# Redesigning an antibody against vitellogenin-1

Vitellogenin-1 (vit-1) is a yolk protein precursor from *Caenorhabditis elegans*, and the target here is a portion of it. The site is a stretch of β-strands and their neighboring loops, where hydrophobic side chains lie among lysines and acidic residues.

Target sequence: SVCKVQKNQIRTFDDVLYNTPLTTCYSLIAKDCSEEPTFAVLSKKTEKNSEEMIIKVIRGEQEIVAQLQNEEIRVKVDGKKILSEDYSAHQIERLGESDIVIELPEGEVRFDGYTIKTQLPSYSRKNQLCGLCGNNDDESTNEFYTSDNTETKDIEEFHRSYLLKNEECE

The binder is an antibody Fv, made of the heavy-chain and light-chain variable domains.

Starting sequences: VH: EVQLVQSGAEVKKPGSSVKVSCKASGGTFSNYAINWVRQAPGQGLEWMGGIIPIFGTANYAQKFQGRVTITADESTSTAYMELSSLRSEDTAVYYCARGKYRGSAFDIWGQGTLVTVSS VL: NFMLTQPHSVSESPGKTVTISCTRSSGSIASNYVQWYQQRPGSAPTTVIYEDNQRPSGVPDRFSGSIDSSSNSASLTISGLKTEDEADYYCQSYDSSTHWVVFGGGTKLTVL

Backbone model:
């Protein structure tokens, strides 16, 4: 299953397409919401009116932040910039100047500054995923579950429940 | 504008446990690193562990592994630190502190919670 | 896992410059950023230097931080010392392999 985030749109793991403009605040894109979480993927816009994003991947005890700077992907692991020759030591693969793959325990995240593709096994973690990418339950109808696990048909309520507002973003 | 407000001072007997709370006001703390640091009287700062609440898994200093439990409740924007099997050496001020990422400087500190362990 | 060693105390007169060292016992000091905190009695610490050499807003430019890879140490330098600079100072770094935050033992600065 693949979830794609691009151009203010999300295509969920269950192939549901909807518009949800990200903001300069982080939103939860996809997370292992089991009792023992293994990963979380978050993203925000670099600026209100940009299609360019910043991605944060939490994987085990590591925090990986990537963004496009000067047409080149810059990667930080636990706040420290790492160079492309060190990517493999952090289970990160450089596919091109602006295109990387970050390994997950059971999948991967591909990111190029403008598109986030989260790929997970189709049979893995059914009904244990949460976030804007949905729960991966093979149902393509109204499967919007808020962060408190409440079903809703209101896309705005769904989006707001995964938005991480704070004093430093809008 | 964001503040970390901790629970009040406690007096405990050896062998018991203490649970200190740390509530963020003025916003969520879910994607920040929340750390616990203690300071015994006249001593230096000692990191105990931390958590990123949106992820939900804590990590601990080796010295405290097995005695400390750090948790977070996103719905109330509150982190907790519980220290068990208390000894007189655990008498200290316990701080919670926020960092923007793992390993960052702590940009907001709670006011501290004095825990006194007396026999 | 590594230790950060600081001198126990330093003293200097108002108007002078003091340097407080922070030496890493194993692995490179440059592997992760070093932070510096000031703590006055009865108060929580506050950040005076982050990411090796950056000052938070409101911290005077007489505070500076540096890294010396050859001695495997970080330094906090305070020039133009003022009596209000009298405090305890801690360095802090991060061990990426264990994911632990590491503090130095602290340095008491006395301004005479």
């Amino acid at each position: 299953s693949v979830c794609k985030v691009q151009k203010n749109q999300i295509r969920t793991f269950d192939d549901v397409l909807y518009n949800t403009p990200l903001t300069t605040c982080y939103s939860l894109i996809a997370k292992d919401c089991s009792e023992e979480p293994t990963f979380a993927v978050l993203s925000k816009k670099t600026e209100k009116n940009s299609e360019e994003m910043i991605i944060k991947v939490i994987r085990g005890e590591q925090e990986i932040v990537a963004q496009l700077q000067n047409e080149e992907i810059r990667v930080k692991v636990d706040g420290k910039k790492i160079l492309s020759e060190d990517y493999s030591a952090h289970q990160i693969e450089r596919l091109g100047e602006s295109d990387i793959v970050i390994e997950l325990p059971e999948g991967e995240v591909r990111f190029d500054g403008y598109t986030i593709k989260t790929q997970l096994p189709s049979y893995s973690r059914k009904n244990q995923l949460c976030g804007l990418c949905g729960n991966n339950d093979d149902e393509s109808t109204n499967e919007f579950y808020t962060s408190d696990n409440t079903e809703t048909k209101d896309i705005e309520e769904f989006h707001r429940s995964y938005l991480l507002k704070n004093e430093e973003c809008e | 504008e964001v503040q970390l407000v901790q629970s009040g001072a406690e007096v405990k007997k050896p062998g018991s446990s203490v649970k200190v709370s740390c509530k963020a006001s003025g916003g969520t703390f879910s994607n920040y690193a929340i750390n616990w640091v203690r300071q015994a009287p006249g001593q230096g700062l000692e990191w105990m562990g931390g958590i990123i609440p949106i992820f939900g898994t804590a990590n601990y200093a080796q010295k405290f592994q097995g005695r400390v439990t750090i948790t977070a409740d996103e719905s109330t924007s509150t982190a907790y630190m519980e220290l068990s099997s208390l000894r007189s050496e655990d008498t200290a001020v316990y701080y919670c502190a926020r960092g923007k990422y793992r390993g960052s400087a702590f940009d907001i500190w709670g006011q501290g919670t004095l825990v006194t362990v007396s026999s | 896992n590594f230790m950060l060693t600081q001198p126990h105390s330093v003293s200097e007169s108002p108007g002078k410059t003091v340097t407080i060292s922070c030496t890493r016992s194993s692995g490179s000091i440059a592997s992760n950023y070093v932070q510096w905190y000031q703590q006055r009695p009865g108060s929580a610490p506050t950040t005076v230097i982050y990411e090796d050499n950056q000052r938070p807003s409101g911290v005077p430019d007489r505070f500076s931080g540096s890294i010396d890879s050859s001695s495997n140490s970080a330094s906090l330098t305070i020039s133009g010392l003022k009596t209000e600079d009298e405090a305890d100072y801690y360095c802090q770094s991060y061990d990426s392999s264990t994911h632990w935050v590491v503090f130095g033992g602290g340095t008491k600065l006395t301004v005479l």

All structures and effects on binding are computed estimates, and none has been tested experimentally. Residues are numbered sequentially along each chain, not by an antibody convention. Each round makes replacements in the best design so far, called the parent sequence.

## Round 1: heavy-chain Asn35→Ser/Gly50→Ala, light-chain Gln54→Glu

These positions lie in the binding loops CDR-H1, CDR-H2 and CDR-L2, respectively, and none has a steady target contact. The mutant is predicted to bind less avidly than the parent sequence and is dropped.

The new residues make no steady contacts either, although heavy-chain Thr28 loses its hydrogen bond to the backbone of target Lys165. The cost is probably indirect and cannot be assigned to one replacement.

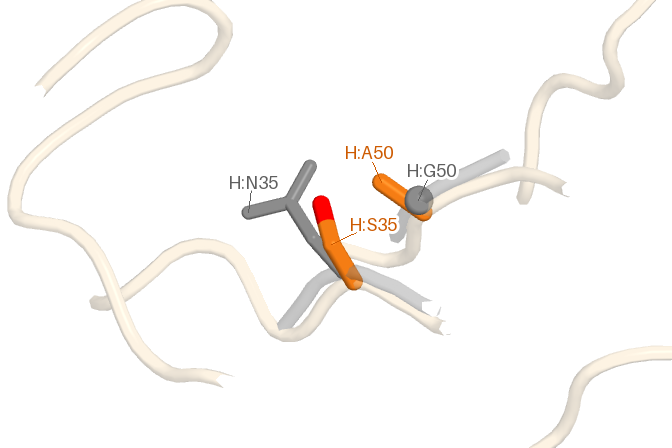
Heavy-chain Asn35→Ser/Gly50→Ala, with old side chains gray and new ones orange; target residues, blue in close-ups, are too distant to appear. Each close-up shows one of several predicted models, with close polar atoms joined by dashes; a bond that most other predictions lack is treated as absent in the text.

## Round 2: heavy-chain Arg102→Asn, light-chain Ser31→Glu

Arg102 in CDR-H3 rests against target Glu61 and hydrogen-bonds through its backbone to Glu63. Ser31 in CDR-L1 grazes target Lys80. Relative to the parent sequence, the pair makes the predicted interaction far weaker and is discarded.

The model no longer places the antibody reliably. Removing a positive charge and adding a negative one plausibly suits this acid-rich site poorly, but the two effects are not separated.

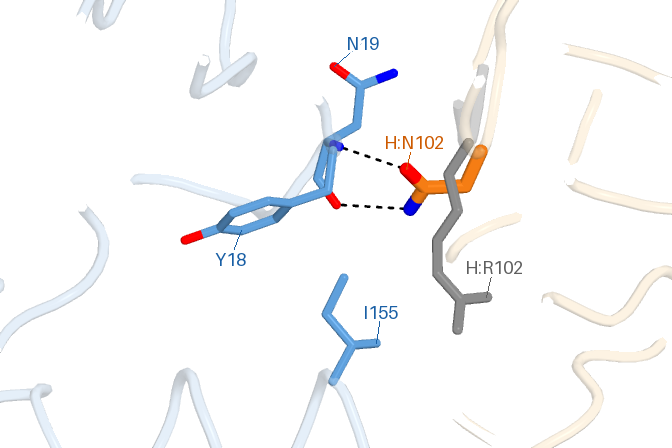
Heavy-chain Arg102→Asn, with the old binder overlaid on the new pose near target Tyr18, Asn19 and Ile155.

## Round 3: heavy-chain Asn35→Ser/Gly50→Ala/Gly103→Asn

Two earlier replacements return alongside one at Gly103 in CDR-H3. None of the original residues steadily touches the target. So, the variant versus the parent sequence: they are predicted to bind about the same, and the parent stays.

Asn103 meets target Asp78 and forms a backbone-to-backbone hydrogen bond with it. Meanwhile, heavy-chain Lys100 loses its salt bridge to target Glu168, so gain and loss may cancel.

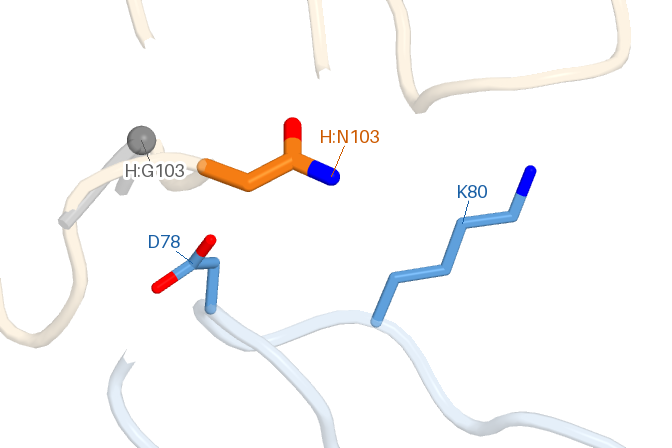
Heavy-chain Gly103→Asn beside target Asp78 and Lys80.

## Round 4: heavy-chain Asn31→Asp/Asn35→Ser, light-chain Val101→Leu

Asn31 in CDR-H1 lies against target Leu164, and its backbone hydrogen-bonds to target Lys56. Asn35 and the CDR-L3 residue Val101 lack steady contacts. If these replacements are made, modeled binding is likely to be better, so the variant becomes the parent sequence.

Asp31 keeps both contacts and adds a salt bridge to Lys56. Aspartate is about the size of asparagine, so it can supply a complementary charge without disturbing the fit. That is a plausible explanation, though the other two replacements may contribute from outside the interface.

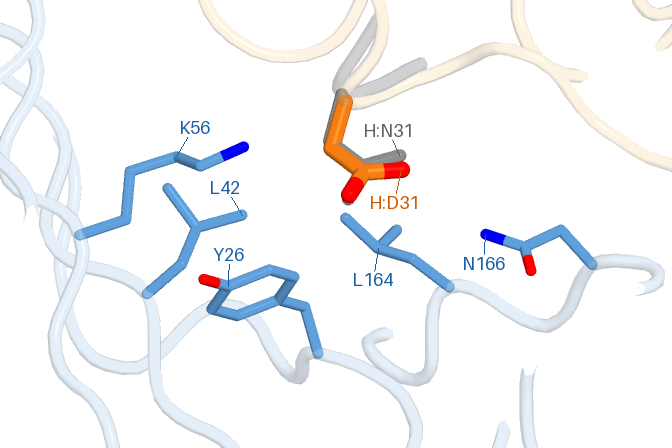
Heavy-chain Asn31→Asp among target Tyr26, Leu42, Lys56, Leu164 and Asn166.

## Round 5: heavy-chain Thr28→Phe

Thr28 in CDR-H1 now sits against target Lys165 and Asn166. Given Thr28→Phe, the model would expect essentially unaltered binding, and threonine stays.

Phenylalanine touches the same two residues, polar neighbors that probably offer a large ring little reward. Hydrogen bonds appear elsewhere, but heavy-chain Asp31 loses its salt bridge.

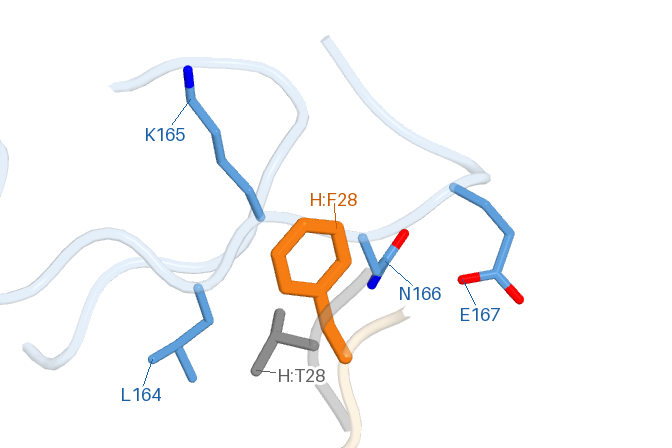
Heavy-chain Thr28→Phe beside target Leu164, Lys165, Asn166 and Glu167.

## Round 6: heavy-chain Ser30→Trp, light-chain Ser31→Asp

Ser30 in CDR-H1 contacts target Leu164, while light-chain Ser31 only brushes target Lys80. Carrying both replacements, the antibody is predicted to be a weaker binder than the parent sequence, which is retained.

Trp30 finds no partner beyond Leu164, and light-chain Asp31 makes a backbone hydrogen bond to Lys80 without a salt bridge. Heavy-chain Thr28 trades its packing on target Lys165 and Asn166 for a hydrogen bond, hinting that the bulky tryptophan shifts CDR-H1. Either replacement could be responsible for the decline.

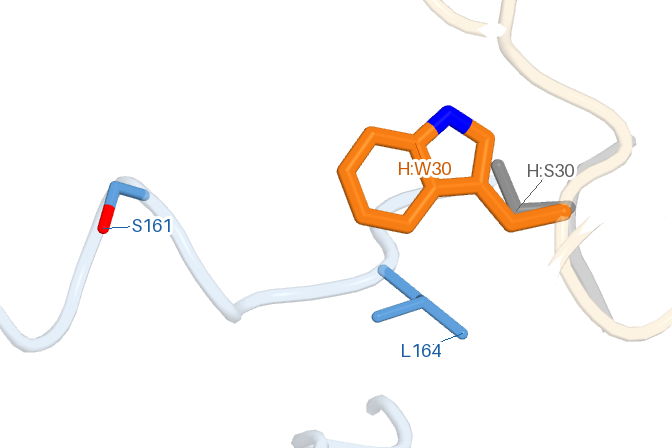
Heavy-chain Ser30→Trp near target Ser161 and Leu164.

## Round 7: heavy-chain Ala33→Thr, light-chain Leu101→Val

Neither Ala33 in CDR-H1 nor Leu101, which reverts to its original valine, holds a target contact. In the model, this mutant should bind much as the parent sequence does, and it is not kept.

Thr33 only just reaches target Glu63, apparently too marginal a contact to help. Val101 has no steady partner on the target.

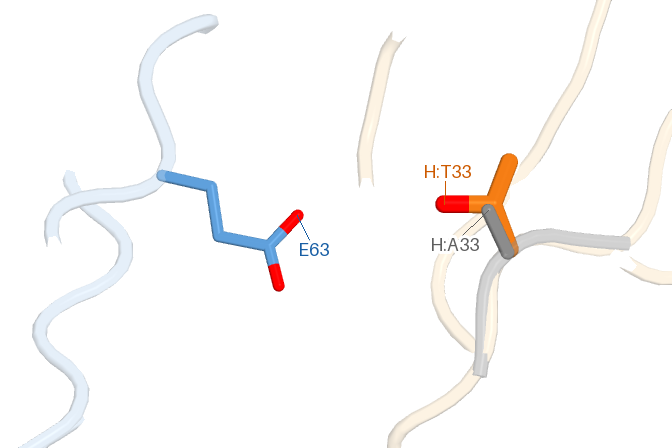
Heavy-chain Ala33→Thr near target Glu63.

## Round 8: heavy-chain Gly99→Thr, light-chain Leu101→Val

The same reversion now accompanies a replacement at Gly99, a CDR-H3 residue that also lacks steady target contacts. Relative to the parent sequence, the pair makes the predicted interaction far stronger, and both replacements carry forward.

Neither new residue engages the target, but heavy-chain Tyr101 gains contact with target Val65, and heavy-chain Asp31 with target Tyr26. Glycine is unusually flexible, so replacing it may steady CDR-H3 in a useful shape. The reversion brings no evident gain in round 7, which points toward position 99 without proving it.

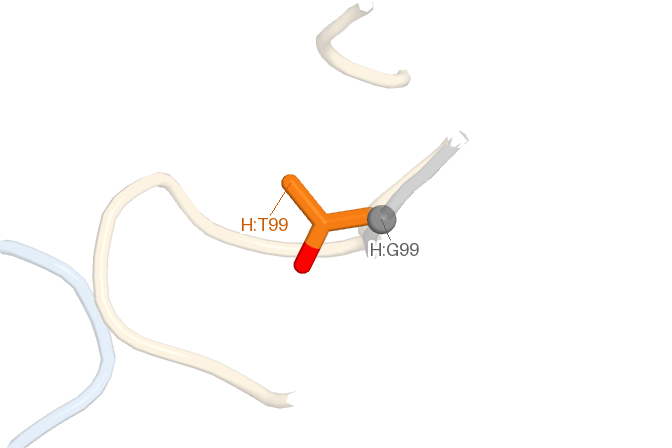
Heavy-chain Gly99→Thr, with no target residue near enough to draw.

## Round 9: heavy-chain Ala58→Pro

Ala58 in CDR-H2 makes no lasting contact with the target. So, the Ala58→Pro variant versus the parent sequence: the prediction is that it probably binds more weakly, and it is set aside.

Proline makes no contact either, but its ring restricts the backbone and may adjust the loop. Heavy-chain Phe55 loses a backbone hydrogen bond to target Lys31, while heavy-chain Thr57 gains a bond to the backbone of target Pro37.

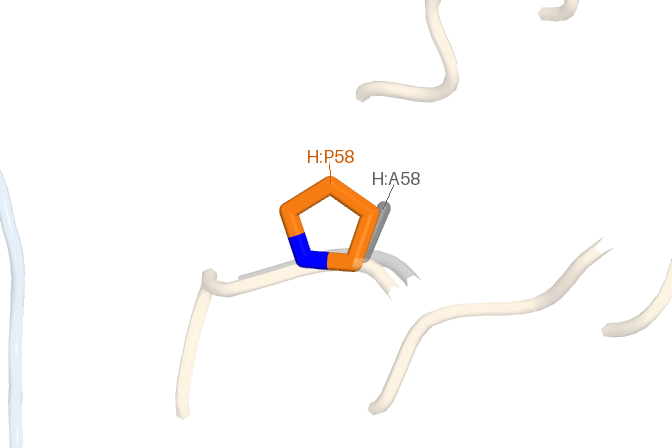
Heavy-chain Ala58→Pro, with no target residue within drawing range.

## Round 10: heavy-chain Thr99→Ser, light-chain Asn32→His

Thr99 has no steady target partner, and Asn32 in CDR-L1 skims target Lys80. If both are replaced, computed binding is likely to be comparable, so the parent sequence stands.

His32 leans on Lys80 and hydrogen-bonds to the backbone of target Asp78, yet the added contacts bring no net gain. Ser99 remains out of contact and may preserve much of threonine's effect on the loop.

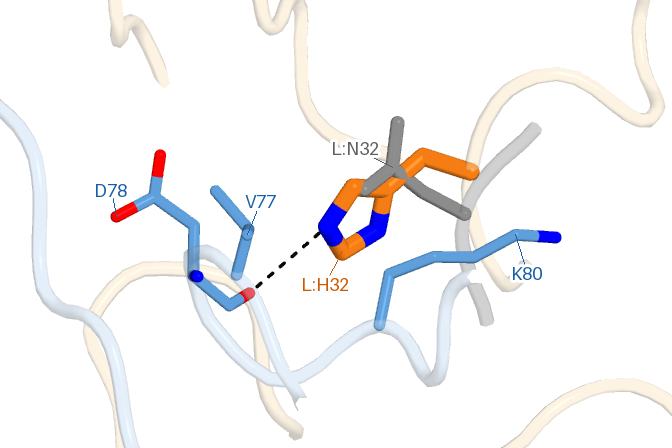
Light-chain Asn32→His beside target Val77, Asp78 and Lys80.

## Round 11: heavy-chain Gly50→Ala/Thr99→Ser, light-chain Asn32→His

This round adds Gly50→Ala to the previous pair. Of the three old residues, only Asn32 reaches the target, lightly touching Lys80. Given these replacements, the model would expect little change in binding, and none is adopted.

His32 repeats its contacts with target Asp78 and Lys80, while Ala50 and Ser99 make none. The extra methyl group at position 50 seems to be tolerated here.

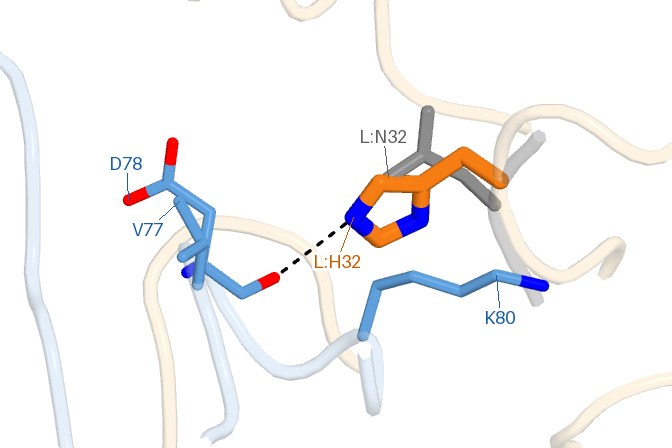
Light-chain Asn32→His in the triple variant, with target Val77, Asp78 and Lys80.

## Round 12: heavy-chain Thr28→Pro/Asp31→Asn/Gly50→Ala

In the parent sequence, Thr28 hydrogen-bonds to the backbone of target Lys165. Asp31 touches target Tyr26 and pairs with Lys56, and Gly50 has no steady contact. Carrying this trio, the antibody is expected to bind about as well as the parent, which stays.

Pro28 settles against target Asn166 and Glu168. Asn31 contacts target Leu164 and has a backbone hydrogen bond to Lys56, but cannot form a salt bridge. New contacts may offset the lost charge pair.

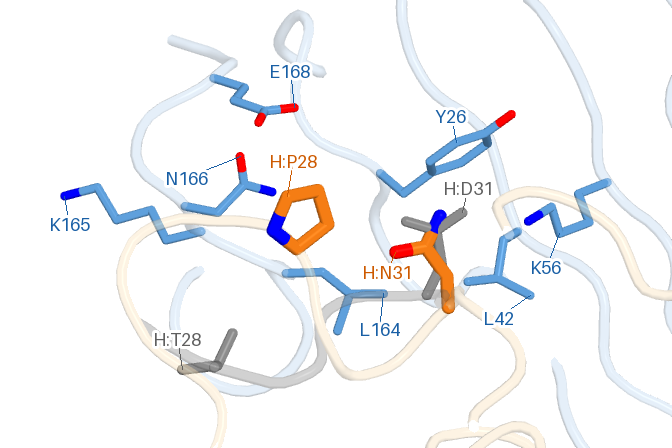
Heavy-chain Thr28→Pro/Asp31→Asn with target residues including Tyr26, Lys56, Asn166 and Glu168.

## Round 13: heavy-chain Thr28→Pro/Asp31→Asn

The same CDR-H1 partners of target Lys165, Tyr26 and Lys56 are replaced, this time with Gly50 left alone. This mutant is predicted to bind less avidly than the parent sequence and is dropped.

Pro28 now lies along target Leu164, Lys165 and Asn166, and Asn31 again lacks the salt bridge, a plausible cost. Ala50, the only difference from round 12, apparently compensates there, though it has no target contact to explain how.

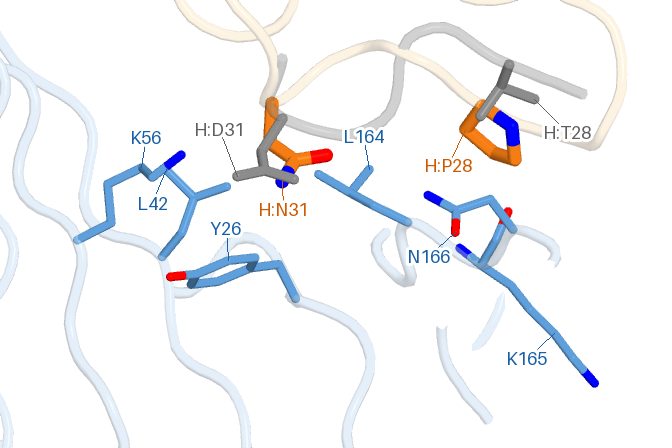
Heavy-chain Thr28→Pro/Asp31→Asn with target residues including Lys56, Leu164, Lys165 and Asn166.

## Round 14: heavy-chain Thr28→Pro/Ala58→Pro/Thr99→Ala, light-chain Thr98→Asn

Thr28 bonds to the backbone of target Lys165, Ala58 and Thr99 lack steady contacts, and Thr98 in CDR-L3 grazes target Glu61. Relative to the parent sequence, the four replacements make the predicted interaction stronger, and all are kept.

Pro28 rests on target Asn166 and Glu168, and the backbone of heavy-chain Gly27 hydrogen-bonds to target Glu167. This echoes round 12, now with the Asp31 salt bridge intact, which may explain the gain. Pro58 and Ala99 stay out of contact, and Asn98 still only grazes Glu61. No single replacement can take the credit, and Pro58 alone looks probably unfavorable in round 9.

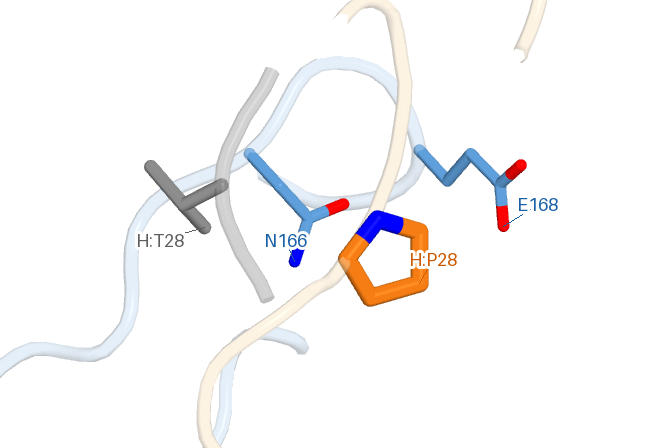
Heavy-chain Thr28→Pro near target Asn166 and Glu168, with the old binder overlaid on the new pose.

## The resulting design

The round 14 variant is the best overall, with a confidently modeled interface and far better predicted binding than the start. It carries heavy-chain Thr28→Pro/Asn31→Asp/Asn35→Ser/Ala58→Pro/Gly99→Ala and light-chain Thr98→Asn.

Final sequences: VH: EVQLVQSGAEVKKPGSSVKVSCKASGGPFSDYAISWVRQAPGQGLEWMGGIIPIFGTPNYAQKFQGRVTITADESTSTAYMELSSLRSEDTAVYYCARAKYRGSAFDIWGQGTLVTVSS VL: NFMLTQPHSVSESPGKTVTISCTRSSGSIASNYVQWYQQRPGSAPTTVIYEDNQRPSGVPDRFSGSIDSSSNSASLTISGLKTEDEADYYCQSYDSSNHWVVFGGGTKLTVL

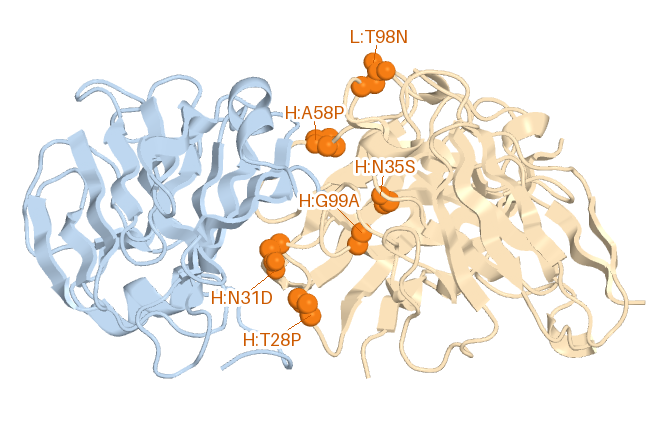
The whole final complex, with the target pale blue, the binder pale orange and side chains that differ from the start as orange spheres.

## What this target wants from a binder

The predictions favor an interface led by the heavy chain. Its hydrophobic center, never varied here, is heavy-chain Ile54 against target Leu28, Leu42 and Leu164, with heavy-chain Phe55 against target Pro37, Phe39 and Ile58. Heavy-chain Tyr101 and Arg102 cover the region around target Glu61, Glu63 and Val65. Light-chain Tyr33, Tyr94 and His99 lay their rings against target Lys80, Asp78 and Glu61, respectively.

Around that center, the favored heavy chains have an acidic residue at position 31 facing target Lys56, and a small residue other than glycine at 99. Proline at 28 fits against target Asn166 and Glu168 in the best design, where Asp31 is retained.

The predictions argue most strongly against losing heavy-chain Arg102 while making light-chain position 31 acidic. Both variants with an acid at that light-chain position fare worse, although neither isolates it. Large aromatic residues at heavy-chain positions 28 and 30 show no benefit, and extra contacts with target Asp78 and Lys80 are not enough to improve predicted binding.